The target is a putative hydroxyacid aldolase from Pseudomonadota.

Target sequence: MLDNYAFWISTPNLDFLEIGANQGFKRVVCDIEHNGFSPDRREALVVAARAMGLEIFFKIEGPEPVWVQRALDLGVDGVVIPHCGRLADCAAALATSKFPPLGTRSYAAGRSARFQPPDPDYFARCNREVACLPMIETAEALDDIEAILGHECVDGVFVGPFDLALTRGRPTYAFTEADRTDIARIGDAAARAGKPWWIPAWTPPEQDFAARQGASVRVIAAEHQVLNAGFANVLSQLPKAKQEEAAG

Starting binder sequence: MTLAEKIEALFQREYPKFKAFAAVSSLGFSMLIQMFFQINVQKYEAANGDMTEEEQDEFGEFFAEFVAKNLR

Modelled complex:
Amino acid sequence: MLDNYAFWISTPNLDFLEIGANQGFKRVVCDIEHNGFSPDRREALVVAARAMGLEIFFKIEGPEPVWVQRALDLGVDGVVIPHCGRLADCAAALATSKFPPLGTRSYAAGRSARFQPPDPDYFARCNREVACLPMIETAEALDDIEAILGHECVDGVFVGPFDLALTRGRPTYAFTEADRTDIARIGDAAARAGKPWWIPAWTPPEQDFAARQGASVRVIAAEHQVLNAGFANVLSQLPKAKQEEAAG
Amino acid sequence: MTLAEKIEALFQREYPKFKAFAAVSSLGFSMLIQMFFQINVQKYEAANGDMTEEEQDEFGEFFAEFVAKNLR
């Protein structure tokens, strides 16, 4: 049921990670870019996700090669690269995601290799299995979508609808017809390229739309949203008088 | 009530709660706005049933206008 879904965390909370895995999620995205995750906490998340059978993806700090390299050395299943403009603006980061001859990723004899000598297939296997997902979250990236999707190091794209709407001149993302048109354009381009695309879809209308457009992975549960909804549900079960106080 | 009237009443009811939370939250603006959108969609549909695509578009346009006037 949850094979095409992911959840989103903004804190290095191992309890929340495990609870998400227990619900049957197969994938998690960690928002490293906007949140302080110490190196030890990032490492703990990757180790825990592996033990739980979760695929773990980092939305990294930015489109610089150093951030790609650090995430991959921890053994993540993929990177989401924010703030991509045109292909030329992120090409170095994209190349860093793959070992030669495909890219420029350097080998680290550590966690990503499970502290074992690489077998003959290790580099090719990493290039196939570790995902490089540039975000489409700017008007420039949308304009350059075909070139980005055509890059041999790009395994798929990750839609960032909030920033996309802003750079497209809208006051916010609000799932308007204009927002949906931009998303459909990205989905159509990804389909033509034969590559998967990911999108956050926090509400049932967004989830239904993303499914109809063929989104490969839908991110449907953000940590803060889940916790807020959970507390709201608890409060809704209080006796009538207390419910009136909580609603006020 | 018209669709616009229901939406305006909802946003006016929810906005003070959101504003109070946002004032003390360390969450980034993008995540706060997405949370506000999600709460309002959830509450609207709980009270009124699932929106049609036309209603979703109108809801979104009103929400974007509300954000522009009150939050940006």
């Amino acid at each position: 049921m949850l094979d095409n879904y992911a959840f989103w965390i903004s804190t290095p909370n191992l309890d929340f990670l495990e609870i998400g895995a227990n619900q049957g999620f197969k994938r998690v995205v960690c928002d490293i870019e906007h949140n302080g995750f110490s190196p030890d906490r990032r490492e703990a998340l990757v180790v825990a996700a592996r033990a739980m059978g979760l695929e773990i993806f980092f939305k990294i700090e930015g489109p610089e090669p150093v951030w790609v390299q650090r995430a991959l050395d921890l053994g993540v299943d993929g990177v989401v690269i924010p703030h991509c403009g045109r292909l030329a603006d992120c090409a170095a980061a994209l190349a860093t995601s793959k070992f030669p001859p495909l890219g420029t990723r350097s080998y680290a004899a550590g966690r990503s290799a499970r502290f074992q000598p690489p077998d003959p297939d290790y580099f090719a296997r990493c290039n196939r299995e570790v995902a490089c997902l540039p975000m489409i979250e700017t008007a420039e990236a949308l304009d350059d979508i075909e070139a980005i999707l055509g890059h041999e190091c790009v395994d798929g794209v990750f839609v960032g609808p909030f920033d996309l709407a802003l750079t497209r001149g809208r006051p916010t993302y609000a799932f308007t017809e204009a927002d949906r048109t931009d998303i459909a354009r990205i989905g159509d381009a990804a389909a033509r390229a034969g590559k998967p695309w990911w999108i956050p879809a926090w509400t049932p209308p967004e989830q239904d739309f993303a499914a109809r457009q063929g989104a490969s992975v839908r991110v449907i549960a953000a940590e803060h949203q889940v916790l807020n909804a959970g507390f709201a549900n608890v409060l809704s079960q209080l006796p009538k008088a207390k419910q009136e106080e909580a609603a006020g | 009530m018209t669709l616009a009237e229901k939406i305006e009443a909802l946003f006016q009811r929810e906005y003070p709660k959101f504003k109070a939370f946002a004032a003390v939250s360390s969450l980034g603006f993008s995540m706060l706005i997405q949370m506000f959108f999600q709460i309002n969609v959830q509450k609207y549909e709980a009270a009124n049933g699932d929106m049609t695509e036309e209603e979703q578009d109108e809801f979104g346009e009103f929400f974007a206008e509300f954000v522009a006037k009150n939050l940006r």

Every structure and binding outcome here comes from computation rather than experimental measurement.

## Round 1: Gln56 and Ala64

Are Q56Y and A64G together predicted to be beneficial, detrimental or neutral?

Strongly detrimental. In the starting binder's third helix, Gln56 rests against target Pro205, while Ala64 grazes target Pro171, Thr172 and Ala174. The variant cannot be placed reliably on the target. Tyrosine may be too bulky, or glycine may loosen the helix. The starting design remains the running best.

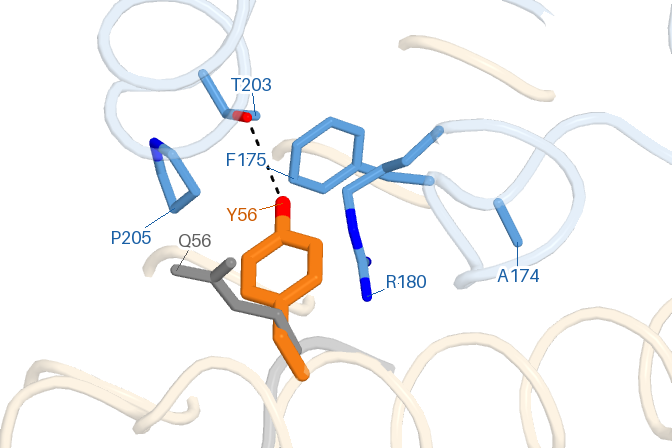
Q56Y near target Phe175, Arg180 and Pro205, with the old side chain gray, the new one orange and target residues blue. Throughout, dashed lines are the polar contacts of just the one model drawn; some don't hold up in repeat predictions, and the text doesn't count them.

## Round 2: Ser30 and Gly60

What do S30N and G60D do to predicted affinity?

They lower it sharply, and both are dropped. Binder Ser30, in the second helix, touches target Phe162, and Gly60, in the third, skims target Ala174 and Thr176. No dependable binding arrangement emerges afterward. Both substitutions add bulk and polarity where space may be tight.

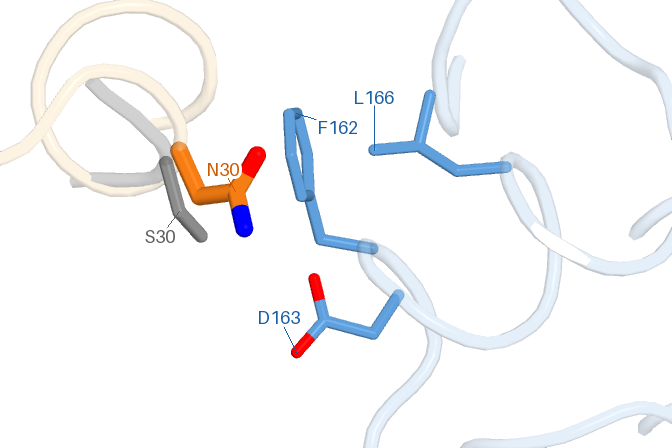
S30N, laid onto the earlier design's pose, near target Phe162, Asp163 and Leu166.

## Round 3: Gly28 and Gln38

Is the pairing of G28S and Q38A deleterious to modelled binding?

No, it is advantageous and becomes the running best. Binder loop residue Gly28 has no steady partner, whereas serine reaches target His34. In the second helix, Gln38 lies against target Trp202 and Thr203; alanine only brushes these and Gln225. Binder Phe37 also leaves Thr203. The gain could reflect the new loop contact, relief of crowding, or both.

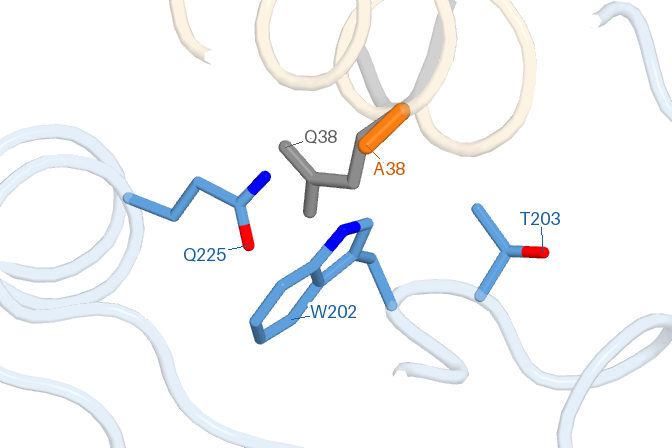
Q38A beside target Trp202, Thr203 and Gln225.

## Round 4: Phe29 and Phe63

After F29A and F63L, is the binder expected to attach better than the running best?

No, it attaches far less well in the model, so neither is kept. Binder Phe29 meets target Phe162, and Phe63 covers target Thr172 and Ala174. With both rings gone, the binder's placement becomes uncertain. Lost hydrophobic surface is a plausible cause, though either substitution could dominate.

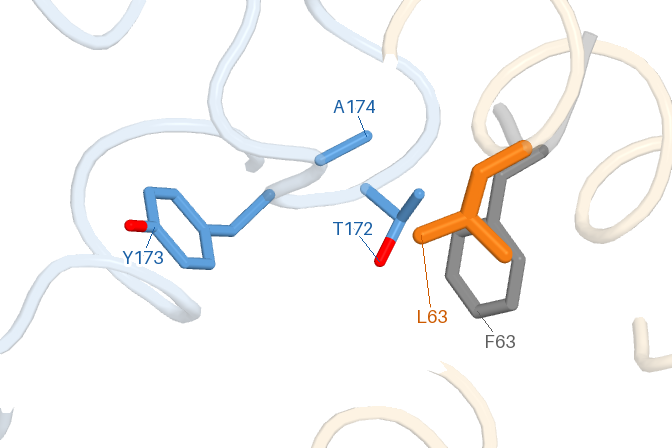
F63L near target Thr172, Tyr173 and Ala174.

## Round 5: Gln56 and Phe62

In what direction, if any, do Q56L and F62A move predicted binding?

Upward, and both enter the running best. Binder Leu56 keeps glutamine's contact with target Pro205, while position 62 has no lasting target contact before or after. Leucine may suit the nonpolar proline ring better than an amide does, without tyrosine's bulk, but an indirect contribution from F62A cannot be excluded.

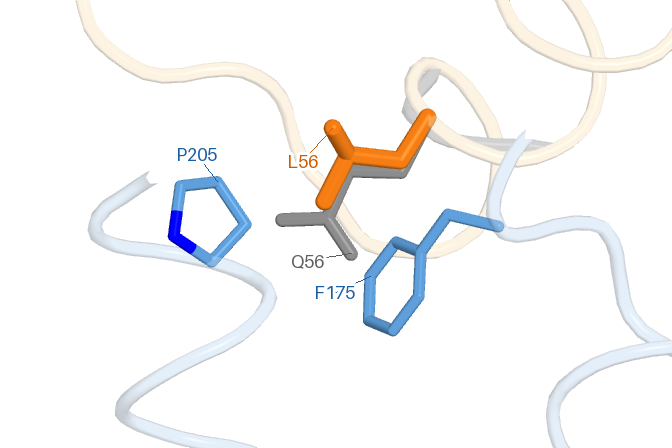
Q56L beside target Phe175 and Pro205.

## Round 6: Ser30 and Phe37

Which word fits the computed effect of S30L with F37V: beneficial, detrimental or neutral?

Detrimental, by a wide margin, and the running best stands. Binder Ser30 adjoins target Phe162, and Phe37 lies on target Ala174 and Phe175. The variant finds no trustworthy position. Valine lacks the ring's reach and favors helices less. Leucine, like asparagine earlier, may overfill position 30, although neither is tested alone.

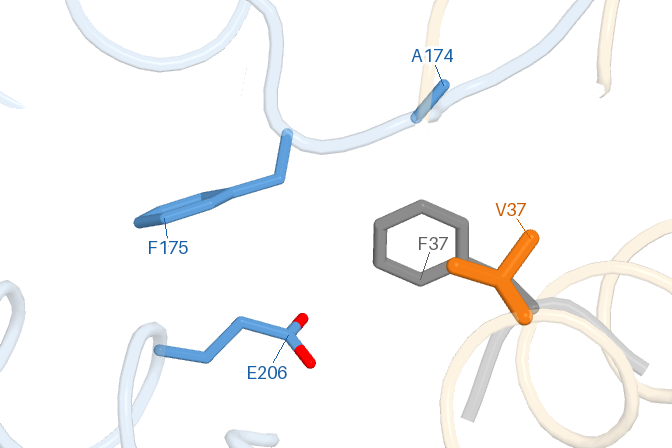
F37V, laid onto the earlier design's pose, near target Ala174, Phe175 and Glu206.

## Round 7: Val41 and Val67

How do V41T and V67Y affect expected affinity?

They lower it and are set aside. Binder Val41 spans target Thr203 and Pro205, but the more polar threonine retains only Thr203. Binder Val67 touches target Thr172, whereas tyrosine finds no stable partner, and neighboring Ala68 loses target Pro171. Compact nonpolar side chains seem to fit these spots better.

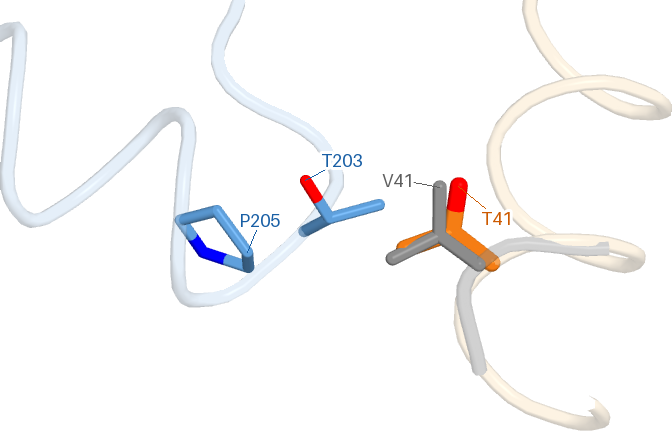
V41T beside target Thr203 and Pro205.

## Round 8: Glu45 and Glu61

Are E45M and E61Q predicted to harm binding?

No, they help, and both join the running best. Binder Glu45 only grazes target Pro205, while methionine settles against it. Gln61 keeps glutamate's contact with target Thr176. Elsewhere, binder Met35 gains target Asn228, Glu53 forms a salt bridge with target Arg212, and Asp57 gains contact with target Glu177 but loses its salt bridge to Arg180. Better nonpolar cover of Pro205 may help, as may less negative charge near Glu177.

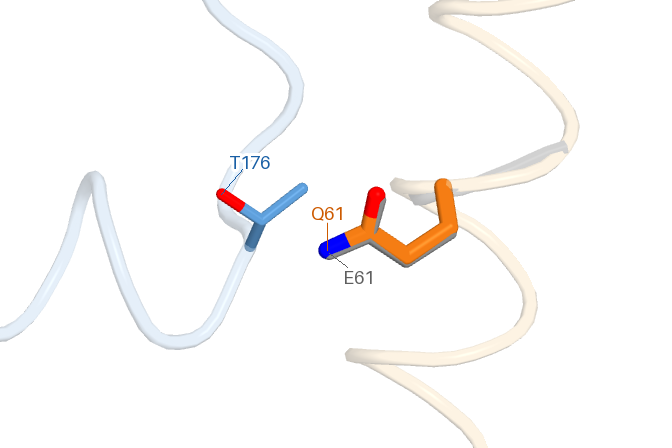
E61Q beside target Thr176.

## Round 9: Leu3 and Asn48

Does the modelled binder hold the target better after L3R and N48Y?

No, about as before, so the running best is unchanged. Neither binder position, in the first and second helices respectively, engages the target steadily with either side chain. Binder Glu53 gains a backbone hydrogen bond with target Arg180 and Met35 loses target Asn228, with little net effect.

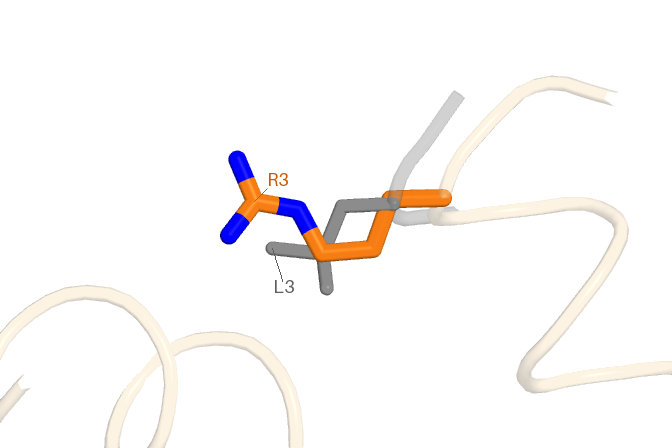
L3R, with no target residue close enough to draw.

## Round 10: Glu53 and Ala64

Which way, if at all, do E53L and A64L shift computed binding?

Steeply downward, and neither is retained. Binder Leu53 gives up the salt bridge to target Arg212 and leans on Arg180. Ala64 touches target Pro171, while leucine also reaches Thr172, Ala174 and Thr176. Binder Asp57 regains its salt bridge to target Arg180, but Gln61 loses Thr176, among other shifts. The missing Arg212 pairing may be costly, or Leu64 may wedge the helix away from its earlier fit despite touching more residues.

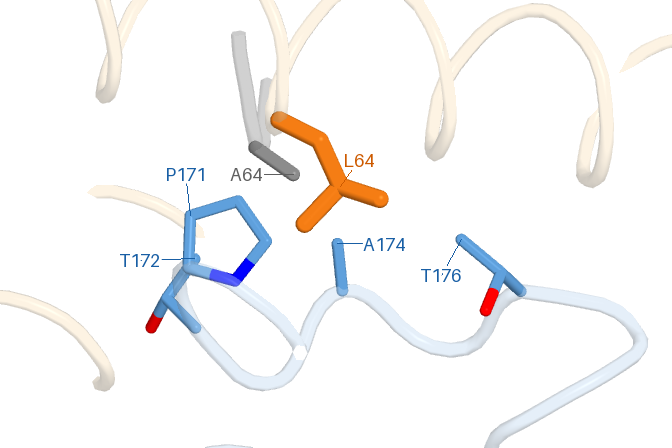
A64L among target Pro171, Thr172, Ala174 and Thr176.

## Round 11: Tyr15 and Asn40

Do Y15F and N40L look beneficial, detrimental or neutral in the prediction?

Neutral, and they are not adopted. Both make the binder more hydrophobic, in its first and second helices, but neither position contacts the target consistently before or after. The added nonpolar character apparently has no target surface to cover.

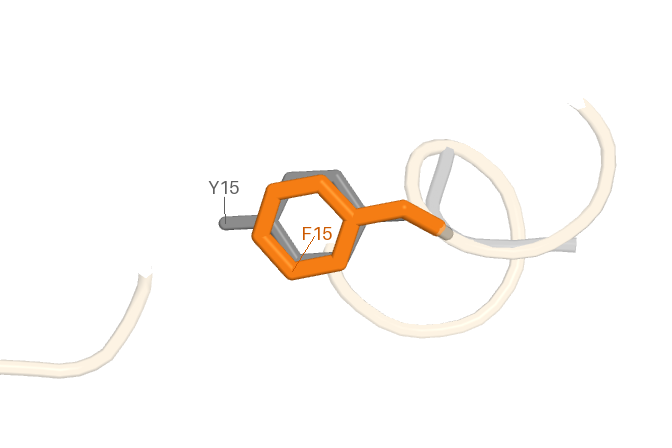
Y15F, with no target residue within drawing range.

## Round 12: Phe29 and Ala68

What happens to modelled affinity with F29W and A68Q?

It stays about the same, as does the running best. Binder Trp29 touches target Phe162 more lightly than phenylalanine does, and Gln68 preserves alanine's contact with target Pro171. Position 29 appears to tolerate another aromatic ring, and position 68 a longer polar side chain.

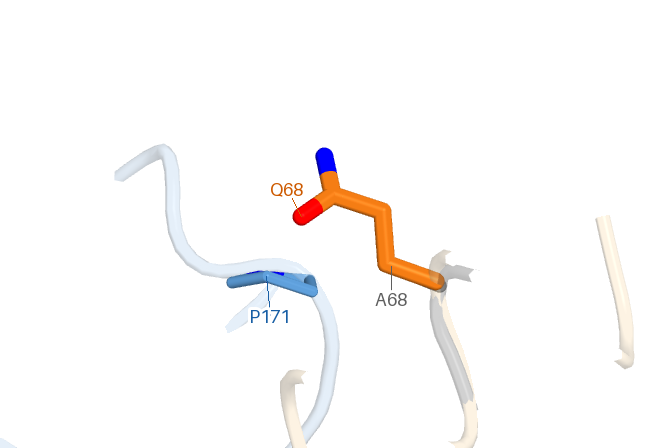
A68Q beside target Pro171.

## Round 13: Met31 and Gln34

Is combining M31F with Q34K expected to be deleterious?

Yes, severely, and the pair is discarded. In the binder's second helix, Met31 sits against target Trp8 and Trp202. Phenylalanine keeps Trp202 but trades Trp8 for Ala222 and His224. Binder Lys34 still touches Trp202 but lacks glutamine's hydrogen bond to it, and Ala64 loses target Pro171. A rigid ring may fit worse than flexible methionine, and lysine may bring an unpartnered charge into the interface.

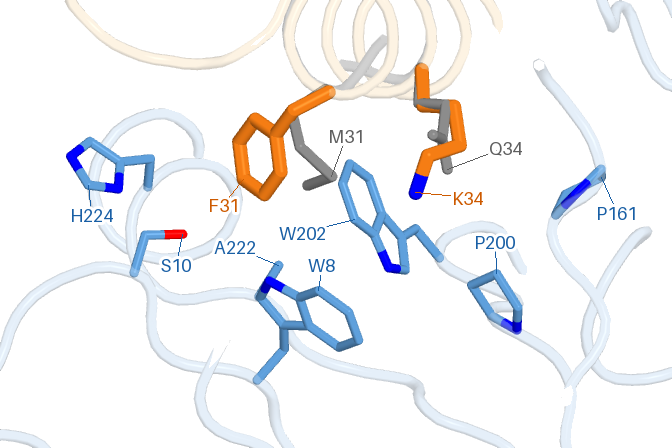
M31F and Q34K near target Trp8, Trp202, Ala222 and His224.

## Round 14: Asp57 and Phe63

With D57P and F63M, is attachment predicted to improve?

No, it is predicted to weaken greatly, so both are left behind. Binder Asp57 hydrogen-bonds to the backbone of target Glu177, despite their like charges. Proline loses that bond, touches Phe175 instead and may distort the third helix. Binder Met63 loses the ring's contacts with target Thr172 and Ala174, and Phe37 comes away from Ala174 and Phe175. The grip on this target loop seems to unravel.

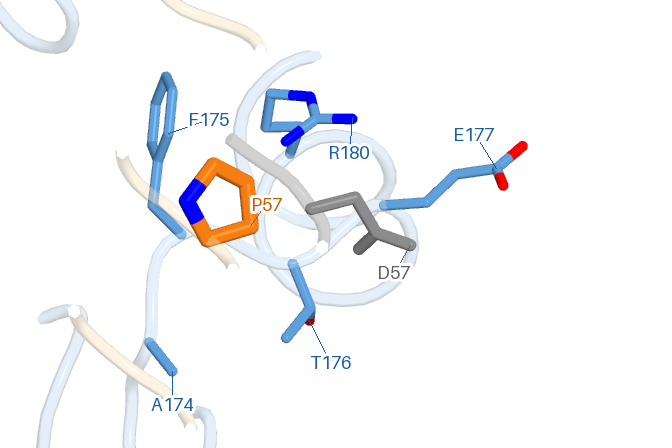
D57P near target Phe175, Thr176, Glu177 and Arg180.

## Round 15: Leu56 and Phe63

Where do L56V and F63M take predicted binding?

Downward, leaving the running best in place. Binder Val56 keeps target Pro205 and adds Phe175, while Met63 holds Ala174 but not Thr172. Binder Met45 slips from target Pro205 to Pro204, Glu53 loses its salt bridge, and Asp57 loses its hydrogen bond. Every variant lacking Phe63 fares worse, suggesting that the ring matters, though it is never replaced alone.

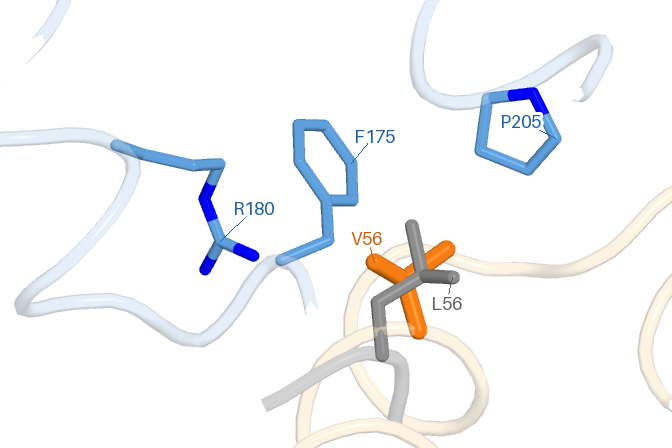
L56V near target Phe175, Arg180 and Pro205.

## What the target wants from a binder

The overall best is the round 8 design, carrying G28S, Q38A, E45M, Q56L, E61Q and F62A. Its modelled interface is confident, and it is predicted to bind far better than the starting design.

Final binder sequence: MTLAEKIEALFQREYPKFKAFAAVSSLSFSMLIQMFFAINVQKYMAANGDMTEEELDEFGQAFAEFVAKNLR

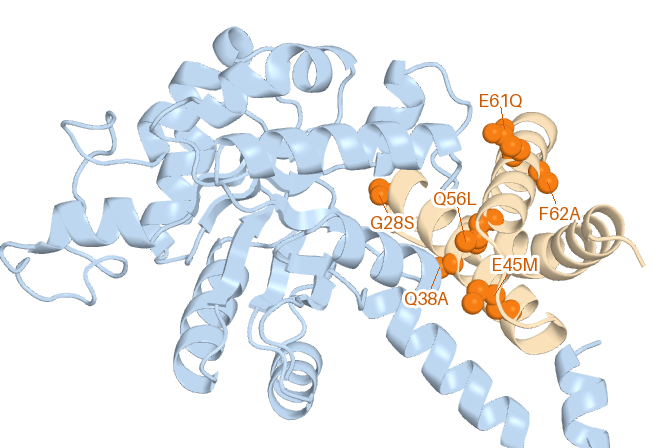
The final complex, with the target pale blue, the binder pale orange and side chains that differ from the start shown as orange spheres.

Because substitutions come in pairs, preferences at single positions are inferences. The predictions favor aromatic rings at binder positions 37 and 63 against the target loop from Thr172 to Phe175, with compact Val67 alongside. Target Phe162 is met by an aromatic residue at 29, small Ser30 and nonpolar Ile33. Around target Pro205, the favored cover is aliphatic or similarly nonpolar: binder Val41, Met45 and Leu56.

Near target Trp8 and Trp202, the predictions favor flexible Met31, hydrogen-bonding Gln34 and small Ala38 on the binder, with Ser28 reaching target His34. The binder's third helix adds Glu53 paired with target Arg212, Asp57 bonded to the backbone of Glu177, and uncharged Gln61 at Thr176.

The predictions argue against enlarging binder positions 30, 60, 64 or 67, removing the interface rings, or putting glycine or proline in place of the third helix's contact residues. Substitutions at binder positions 3, 15, 40 and 48, which make no steady target contact, bring no predicted gain.